# Substitutions in a nanobody against an elongation factor Tu-type domain

The target is an elongation factor Tu-type domain-containing protein from Candidatus Poseidoniales.

Target sequence: MNQIILGFSVEPNSEVKESLNQGDDSVTWIGGDIIYHIIDQFEEWKEKTKEDMDAAARENLVYPGKLLYLENHTFRNKGPAIVGMRVLGGRVHLGQRLMKLDGTPVGQVKSLRSRASEDLKEAKQGEEIAVAVMGPTVGRHIEELDEFYVDIPESHVPRLAKVELTELEKEILEDIVRLHRKDDHFWGRRHVG

Starting nanobody, numbered sequentially like the target: EVQLVESGGGLVQPGGSLRLSCTTSTSISSFDAVGWYRQAPGKQRELVASIFNTGWLNYADSMKGRFTISRDNARNTVFLEMNNLTTEDTAVYYCNAARFRWEGGTVEYWGQGTQVTVSS

Structure prediction before any mutation:
Amino acid sequence: MNQIILGFSVEPNSEVKESLNQGDDSVTWIGGDIIYHIIDQFEEWKEKTKEDMDAAARENLVYPGKLLYLENHTFRNKGPAIVGMRVLGGRVHLGQRLMKLDGTPVGQVKSLRSRASEDLKEAKQGEEIAVAVMGPTVGRHIEELDEFYVDIPESHVPRLAKVELTELEKEILEDIVRLHRKDDHFWGRRHVG
Amino acid sequence: EVQLVESGGGLVQPGGSLRLSCTTSTSISSFDAVGWYRQAPGKQRELVASIFNTGWLNYADSMKGRFTISRDNARNTVFLEMNNLTTEDTAVYYCNAARFRWEGGTVEYWGQGTQVTVSS
């Protein structure tokens, strides 16, 4: 989360200056001698930050997916783990996070490759791909025949209701939502503005 | 044929530093992973550090903070900078490159190794 510091007729102290000098993009300073300019600059910063977040969310809608870790298809145990998987339903896209069927986080997809070693951005139901996942270690966190969901950000769930999903994708989405609602009754029902 | 040639080994005092280099005969970006392993007398070969083709780094826990792996794709070279060396770091250091394939599994390539000796 980005932080902003407002200074009226003052200079940033040494700790703030050090953060800014070290290139810490999480900290923004707005200062000046005229209060209305500071207010205007803060409102501009707020609006641009929201626009950037909304644009990123629109471009990266995460669809439901379910995957199977295939037997005898372990190519690297960690750093990242690289294993063969079959997409049982839905889809998986480069950069998405996986979780076990019980909701335990597994890690982030860093690459997808076809059986012919072609790089892919996405794999769909029925495809068998080599998946590089950063986070887990084979034999410790994941093992052959484990199944995974693509973990869907909560804010995406209402948006998925507005797109065309196959029957299997709808079932997978319902399972993912049900899983999250064990811990948060309203998960996936909140509107994010 | 893929060839890996290590250099930069030698004798160094405890607390000293060395930089190892490994030059590949083919494009270093053609491998899925490149890295360094070592084998001390009487021990099994162990991972020191590796770089995955997307740039992700993996260090053995005992090497964190002392060793740094990097690569120069234009020169087809991978480096290992070793700092604060101790006698326990004495080993033959091997360059390794790997390609991961659906059929046939993992294919690995190894250099001949370069000796690093840490002694007073």

All structures and outcomes here are computed predictions, with no measurements behind them.

## Trial 1

Relative to the starting design, changing arginine 101 to threonine and tryptophan 102 to glutamate in CDR3 greatly weakens the predicted association. The binder's Arg101 only grazes the target, whereas Trp102 rests against target Leu70, His73, Phe75, Gly84, Arg115 and the strand from Glu128 to Ala130. The variant cannot be placed reliably. Losing the large ring is the likelier cause, although the paired substitutions leave this unproven.

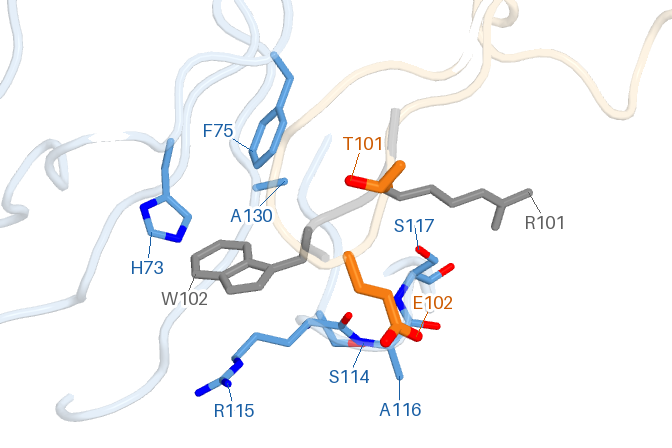
Arginine 101 to threonine and tryptophan 102 to glutamate, overlaid on the earlier pose, with old side chains gray, new ones orange and target residues, including His73, Phe75 and Arg115, blue. In every panel, a dashed line is a polar contact in that particular model; only those that persist from model to model count as bonds in the text.

## Trial 2

Put simply, tryptophan 102 to histidine is predicted to make the binder stick far less tightly. Histidine is aromatic but smaller and more polar, and no dependable binding mode emerges. It probably cannot cover the surface that tryptophan spans between target Phe75 and Ala130.

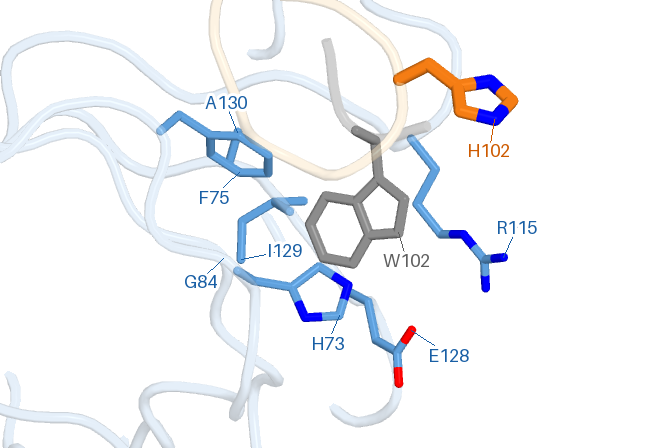
Tryptophan 102 to histidine, overlaid on the earlier pose near target His73, Phe75 and Ala130.

## Trial 3

In the aspartate 32 to alanine variant, predicted recognition of the target is much poorer. Asp32, in CDR1, forms a salt bridge with Arg113 on a target strand. Alanine has no charge to offer, and the complex becomes uncertain, suggesting that this ion pair anchors the binder.

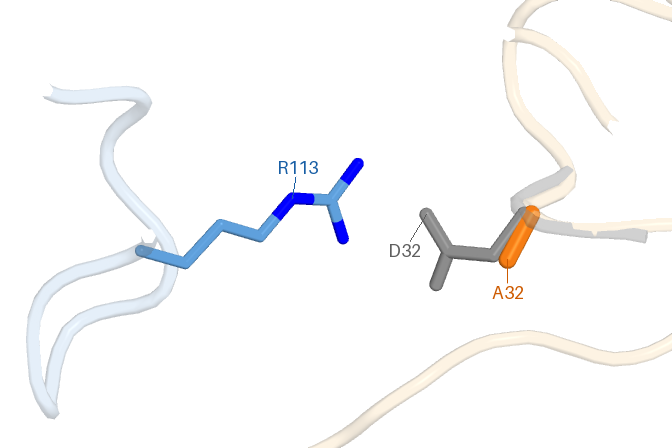
Aspartate 32 to alanine, overlaid on the earlier pose beside target Arg113.

## Trial 4

Relative to the running best, still the starting design, phenylalanine 100 to leucine sharply weakens the modelled association. Phe100 of CDR3 lies against target Phe75, Arg76 and Ile82. Leucine is also hydrophobic, yet yields no trustworthy placement, so this patch seems to need the reach or flat face of a ring.

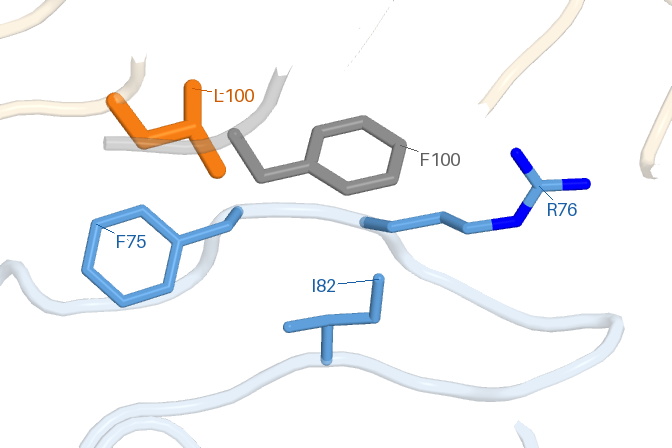
Phenylalanine 100 to leucine, with target Phe75, Arg76 and Ile82.

## Trial 5

Combining phenylalanine 100 to leucine with glycine 105 to methionine is expected to make the binder hold much less tightly. Gly105, also in CDR3, only brushes target Phe75. A long nonpolar side chain there does not restore a credible complex. Since Leu100 is damaging alone, methionine's own effect remains unknown.

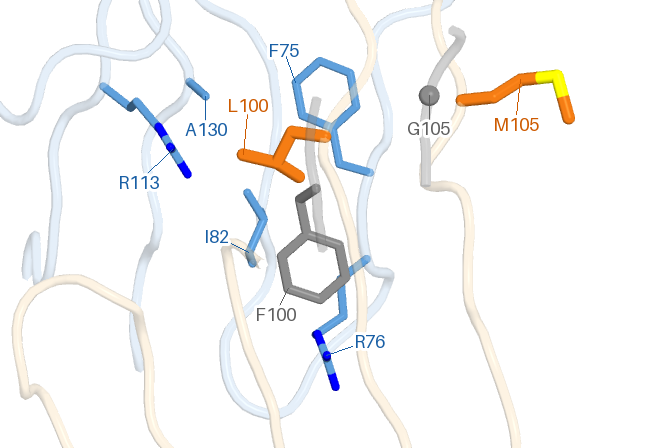
Phenylalanine 100 to leucine and glycine 105 to methionine, near target Phe75, Arg76 and Ile82.

## Trial 6

With aspartate 32 to proline and asparagine 53 to leucine, computed recognition is far poorer. Proline cannot keep the salt bridge to target Arg113, a residue that Asn53 of CDR2 only skims. The binder's position becomes unresolved. Judging from trial 3, the lost charge could suffice, whatever leucine contributes.

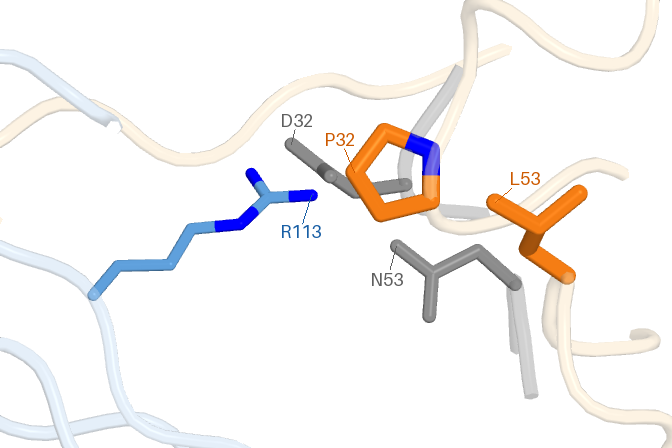
Aspartate 32 to proline and asparagine 53 to leucine, overlaid on the earlier pose beside target Arg113.

## Trial 7

Compared with the running best, phenylalanine 100 to asparagine with tryptophan 102 to threonine weakens the predicted association. Both original CDR3 rings touch target Phe75 and its surroundings. The binder now adopts a different pose, in which neither small polar replacement keeps a consistent contact. The rings therefore appear to help set its orientation.

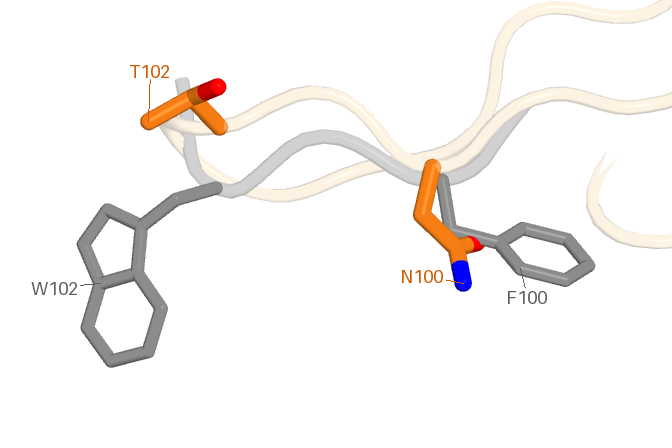
Phenylalanine 100 to asparagine and tryptophan 102 to threonine, with the old binder overlaid on the new pose.

## Trial 8

Serine 50 to aspartate and asparagine 58 to aspartate together make the binder stick far less tightly in the prediction. In CDR2, Ser50 hydrogen-bonds to target Arg76, and Asn58 leans on Gly79 in the same target loop. Acids near an arginine might look attractive, but no convincing complex results. Burying neighbouring negative charges may cost more than ion pairing returns.

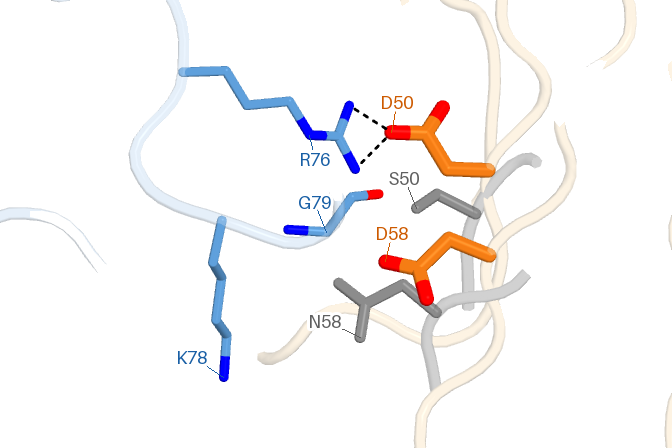
Serine 50 to aspartate and asparagine 58 to aspartate, with target Arg76, Lys78 and Gly79.

## Trial 9

In the glycine 105 to serine variant, modelled recognition is much poorer. The binder has no reliable placement, which glycine's faint contact with target Phe75 does not explain. CDR3 may need a backbone shape or a tight clearance that glycine allows.

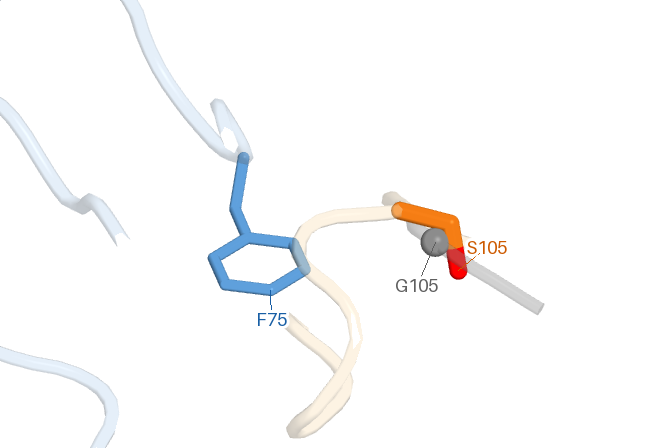
Glycine 105 to serine, overlaid on the earlier pose beside target Phe75.

## Trial 10

Relative to the running best, phenylalanine 100 to tyrosine strengthens the predicted association. Tyr100 keeps the ring contacts with target Phe75, Arg76 and Ile82 and adds a hydrogen bond to Arg76, although binder Phe52 loses touch with Ile82. A ring bearing a hydroxyl plausibly suits this partly nonpolar, partly charged patch. Tyr100 is carried forward.

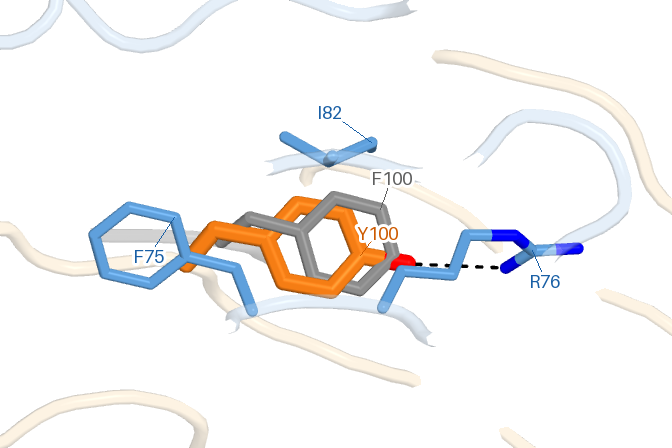
Phenylalanine 100 to tyrosine, with target Phe75, Arg76 and Ile82.

## Trial 11

Put simply, aspartate 32 to glutamine with tryptophan 102 to aspartate is expected to loosen the binder's hold greatly. The first removes the charge that pairs with target Arg113. The second removes the broad contacts of Trp102, which now include a hydrogen bond to target His73. No clear binding mode survives, and either loss could be responsible.

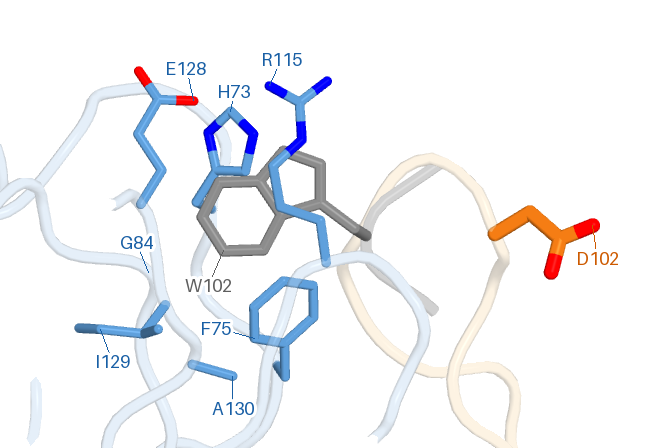
Tryptophan 102 to aspartate, overlaid on the earlier pose near target His73, Phe75 and Arg115.

## Trial 12

In the asparagine 53 to proline variant, predicted recognition is better. Where Asn53 hardly reaches target Arg113, Pro53 sits against it. Proline's nonpolar ring may suit the arginine's long side chain, and its restricted backbone may also steady CDR2. Pro53 joins Tyr100 in the running best.

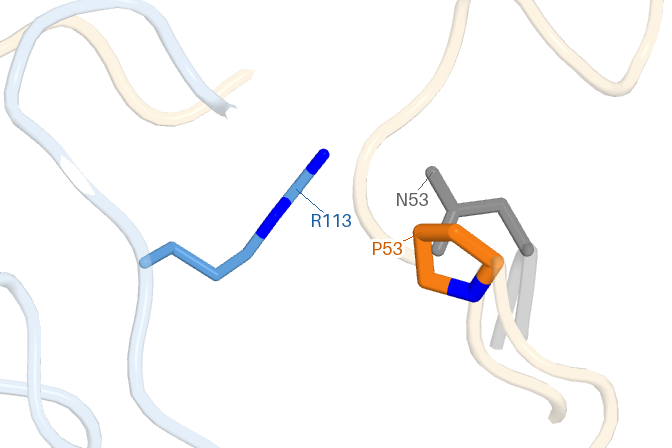
Asparagine 53 to proline, beside target Arg113.

## Trial 13

Against the running best, returning tyrosine 100 to phenylalanine weakens the computed association. The ring still meets target Phe75 and Ile82, but both the packing and the hydrogen bond with Arg76 disappear. This agrees with trial 10 in pointing to a useful hydroxyl, and Tyr100 stays.

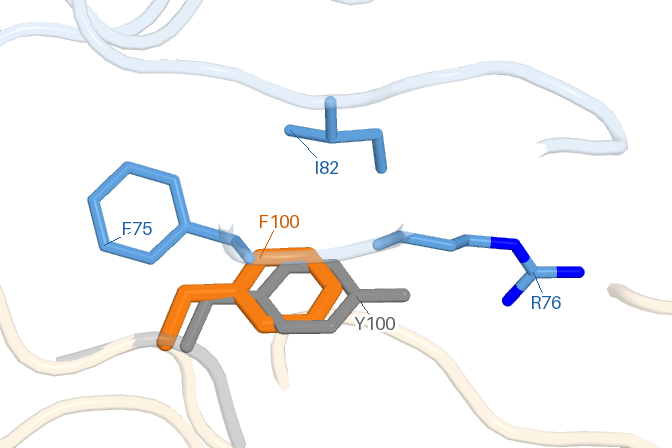
Tyrosine 100 to phenylalanine, with target Phe75, Arg76 and Ile82.

## Trial 14

Aspartate 32 to lysine with asparagine 58 to leucine is predicted to make the binder stick far less tightly. Lysine would face the like charge of target Arg113. In the running best, Asn58 touches target Gly79 and Met134 and hydrogen-bonds to the Gly79 backbone, which a leucine side chain cannot do. The complex becomes doubtful, though the blame cannot be divided.

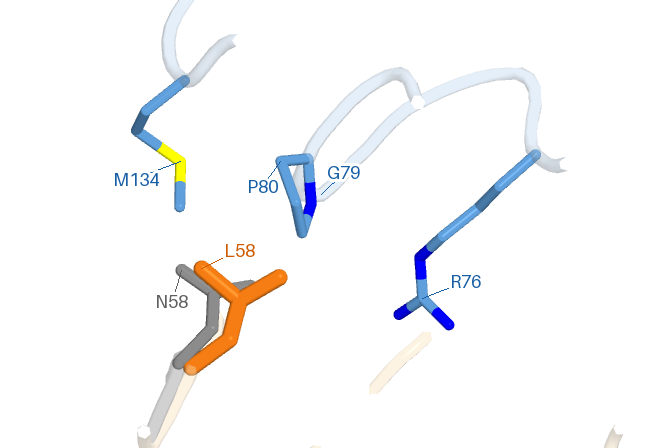
Asparagine 58 to leucine, overlaid on the earlier pose near target Gly79, Pro80 and Met134.

## Trial 15

In the aspartate 32 to glutamate variant, modelled recognition is far poorer. Glutamate keeps the negative charge and adds just one methylene group, yet the binder cannot be positioned with confidence. The salt bridge to target Arg113 apparently depends on geometry as well as charge.

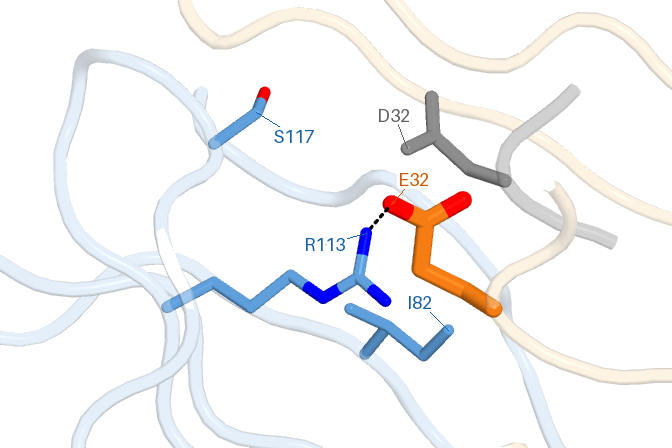
Aspartate 32 to glutamate, with target Ile82, Arg113 and Ser117.

## Trial 16

Relative to the running best, asparagine 58 to serine with arginine 101 to leucine strengthens the predicted association. Ser58 keeps the hydrogen bond to the target's Gly79 backbone while giving up the packing against Gly79 and Met134. Leu101, like the arginine, only grazes target Phe75. These contacts do not explain the gain, and neither substitution can take sole credit. Both are carried forward.

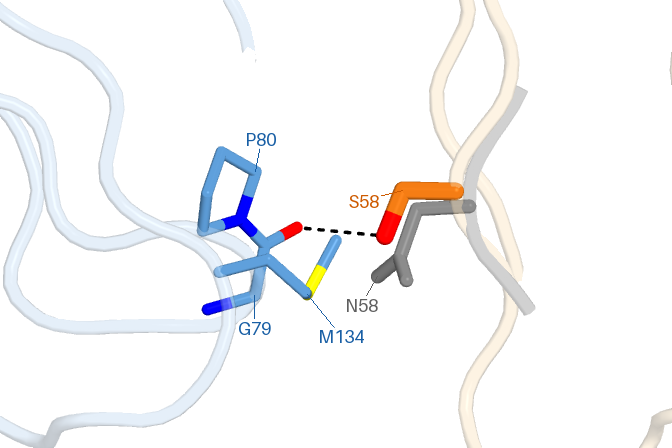
Asparagine 58 to serine, with target Gly79, Pro80 and Met134.

## Trial 17

Threonine 54 to asparagine with tryptophan 56 to phenylalanine is expected to make the binder stick more tightly. In CDR2, position 54 trades contact with target Asp119 for a hydrogen bond to the Lys110 backbone. The smaller Phe56 retains tryptophan's contacts with target Pro80, Lys110 and Met134. Elsewhere, binder Phe52 regains target Ile82, while binder Leu47 leaves target Gly79. The new bond or the adjusted fit may account for the improvement, and both substitutions are kept.

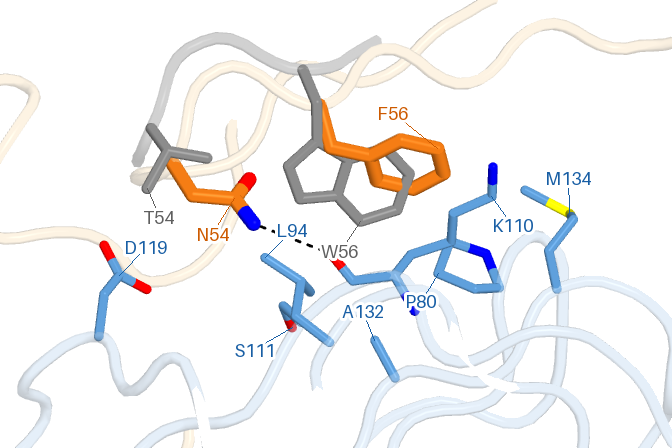
Threonine 54 to asparagine and tryptophan 56 to phenylalanine, near target Pro80, Lys110, Asp119 and Met134.

## Trial 18

In the phenylalanine 56 to tyrosine variant, predicted recognition is about the same. Either ring lies against target Pro80, Lys110 and Met134. Unlike at position 100, the added hydroxyl finds no evident partner, which may be why it brings no benefit. The running best keeps Phe56.

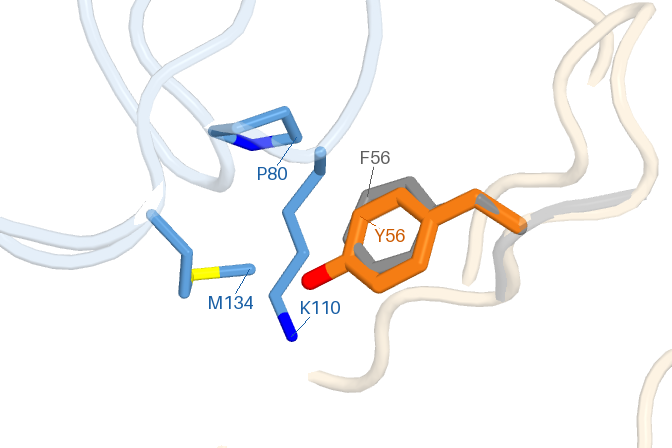
Phenylalanine 56 to tyrosine, with target Pro80, Lys110 and Met134.

## The resulting design

The best design overall differs from the start by Pro53, Asn54, Phe56, Ser58, Tyr100 and Leu101. It is predicted to be far better than the starting nanobody, and its interface is modelled with confidence.

Final sequence: EVQLVESGGGLVQPGGSLRLSCTTSTSISSFDAVGWYRQAPGKQRELVASIFPNGFLSYADSMKGRFTISRDNARNTVFLEMNNLTTEDTAVYYCNAARYLWEGGTVEYWGQGTQVTVSS

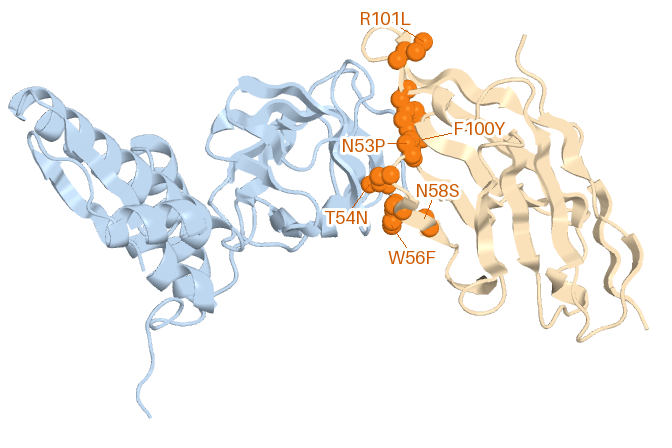
The final complex, with the target pale blue, the binder pale orange and the substituted side chains as orange spheres.

## What this target wants from a binder

The predictions favor aromatic rings in CDR3 around target Phe75: tryptophan at 102, for broad coverage and hydrogen bonding to His73, and tyrosine at 100. Tyrosine outperforms phenylalanine in both comparisons, although its bond to target Arg76 is absent from the final model. Target Arg113 is best met by aspartate at 32, with proline at 53 alongside.

In CDR2, the favored design has a ring at 56, either phenylalanine or tyrosine, and neutral polar residues at 50, 54 and 58, which bond to target Arg76 and the backbones of Lys110 and Gly79, respectively. The evidence for these polar positions comes only from paired substitutions. Binder Phe52, Glu103 and Thr106 also supply packing, a salt bridge and a hydrogen bond, but are untested.

The predictions argue against smaller side chains in place of the rings at 100 and 102, against altering the charge or length of Asp32, against acids at both 50 and 58, and against replacing Gly105, even with something as small as serine.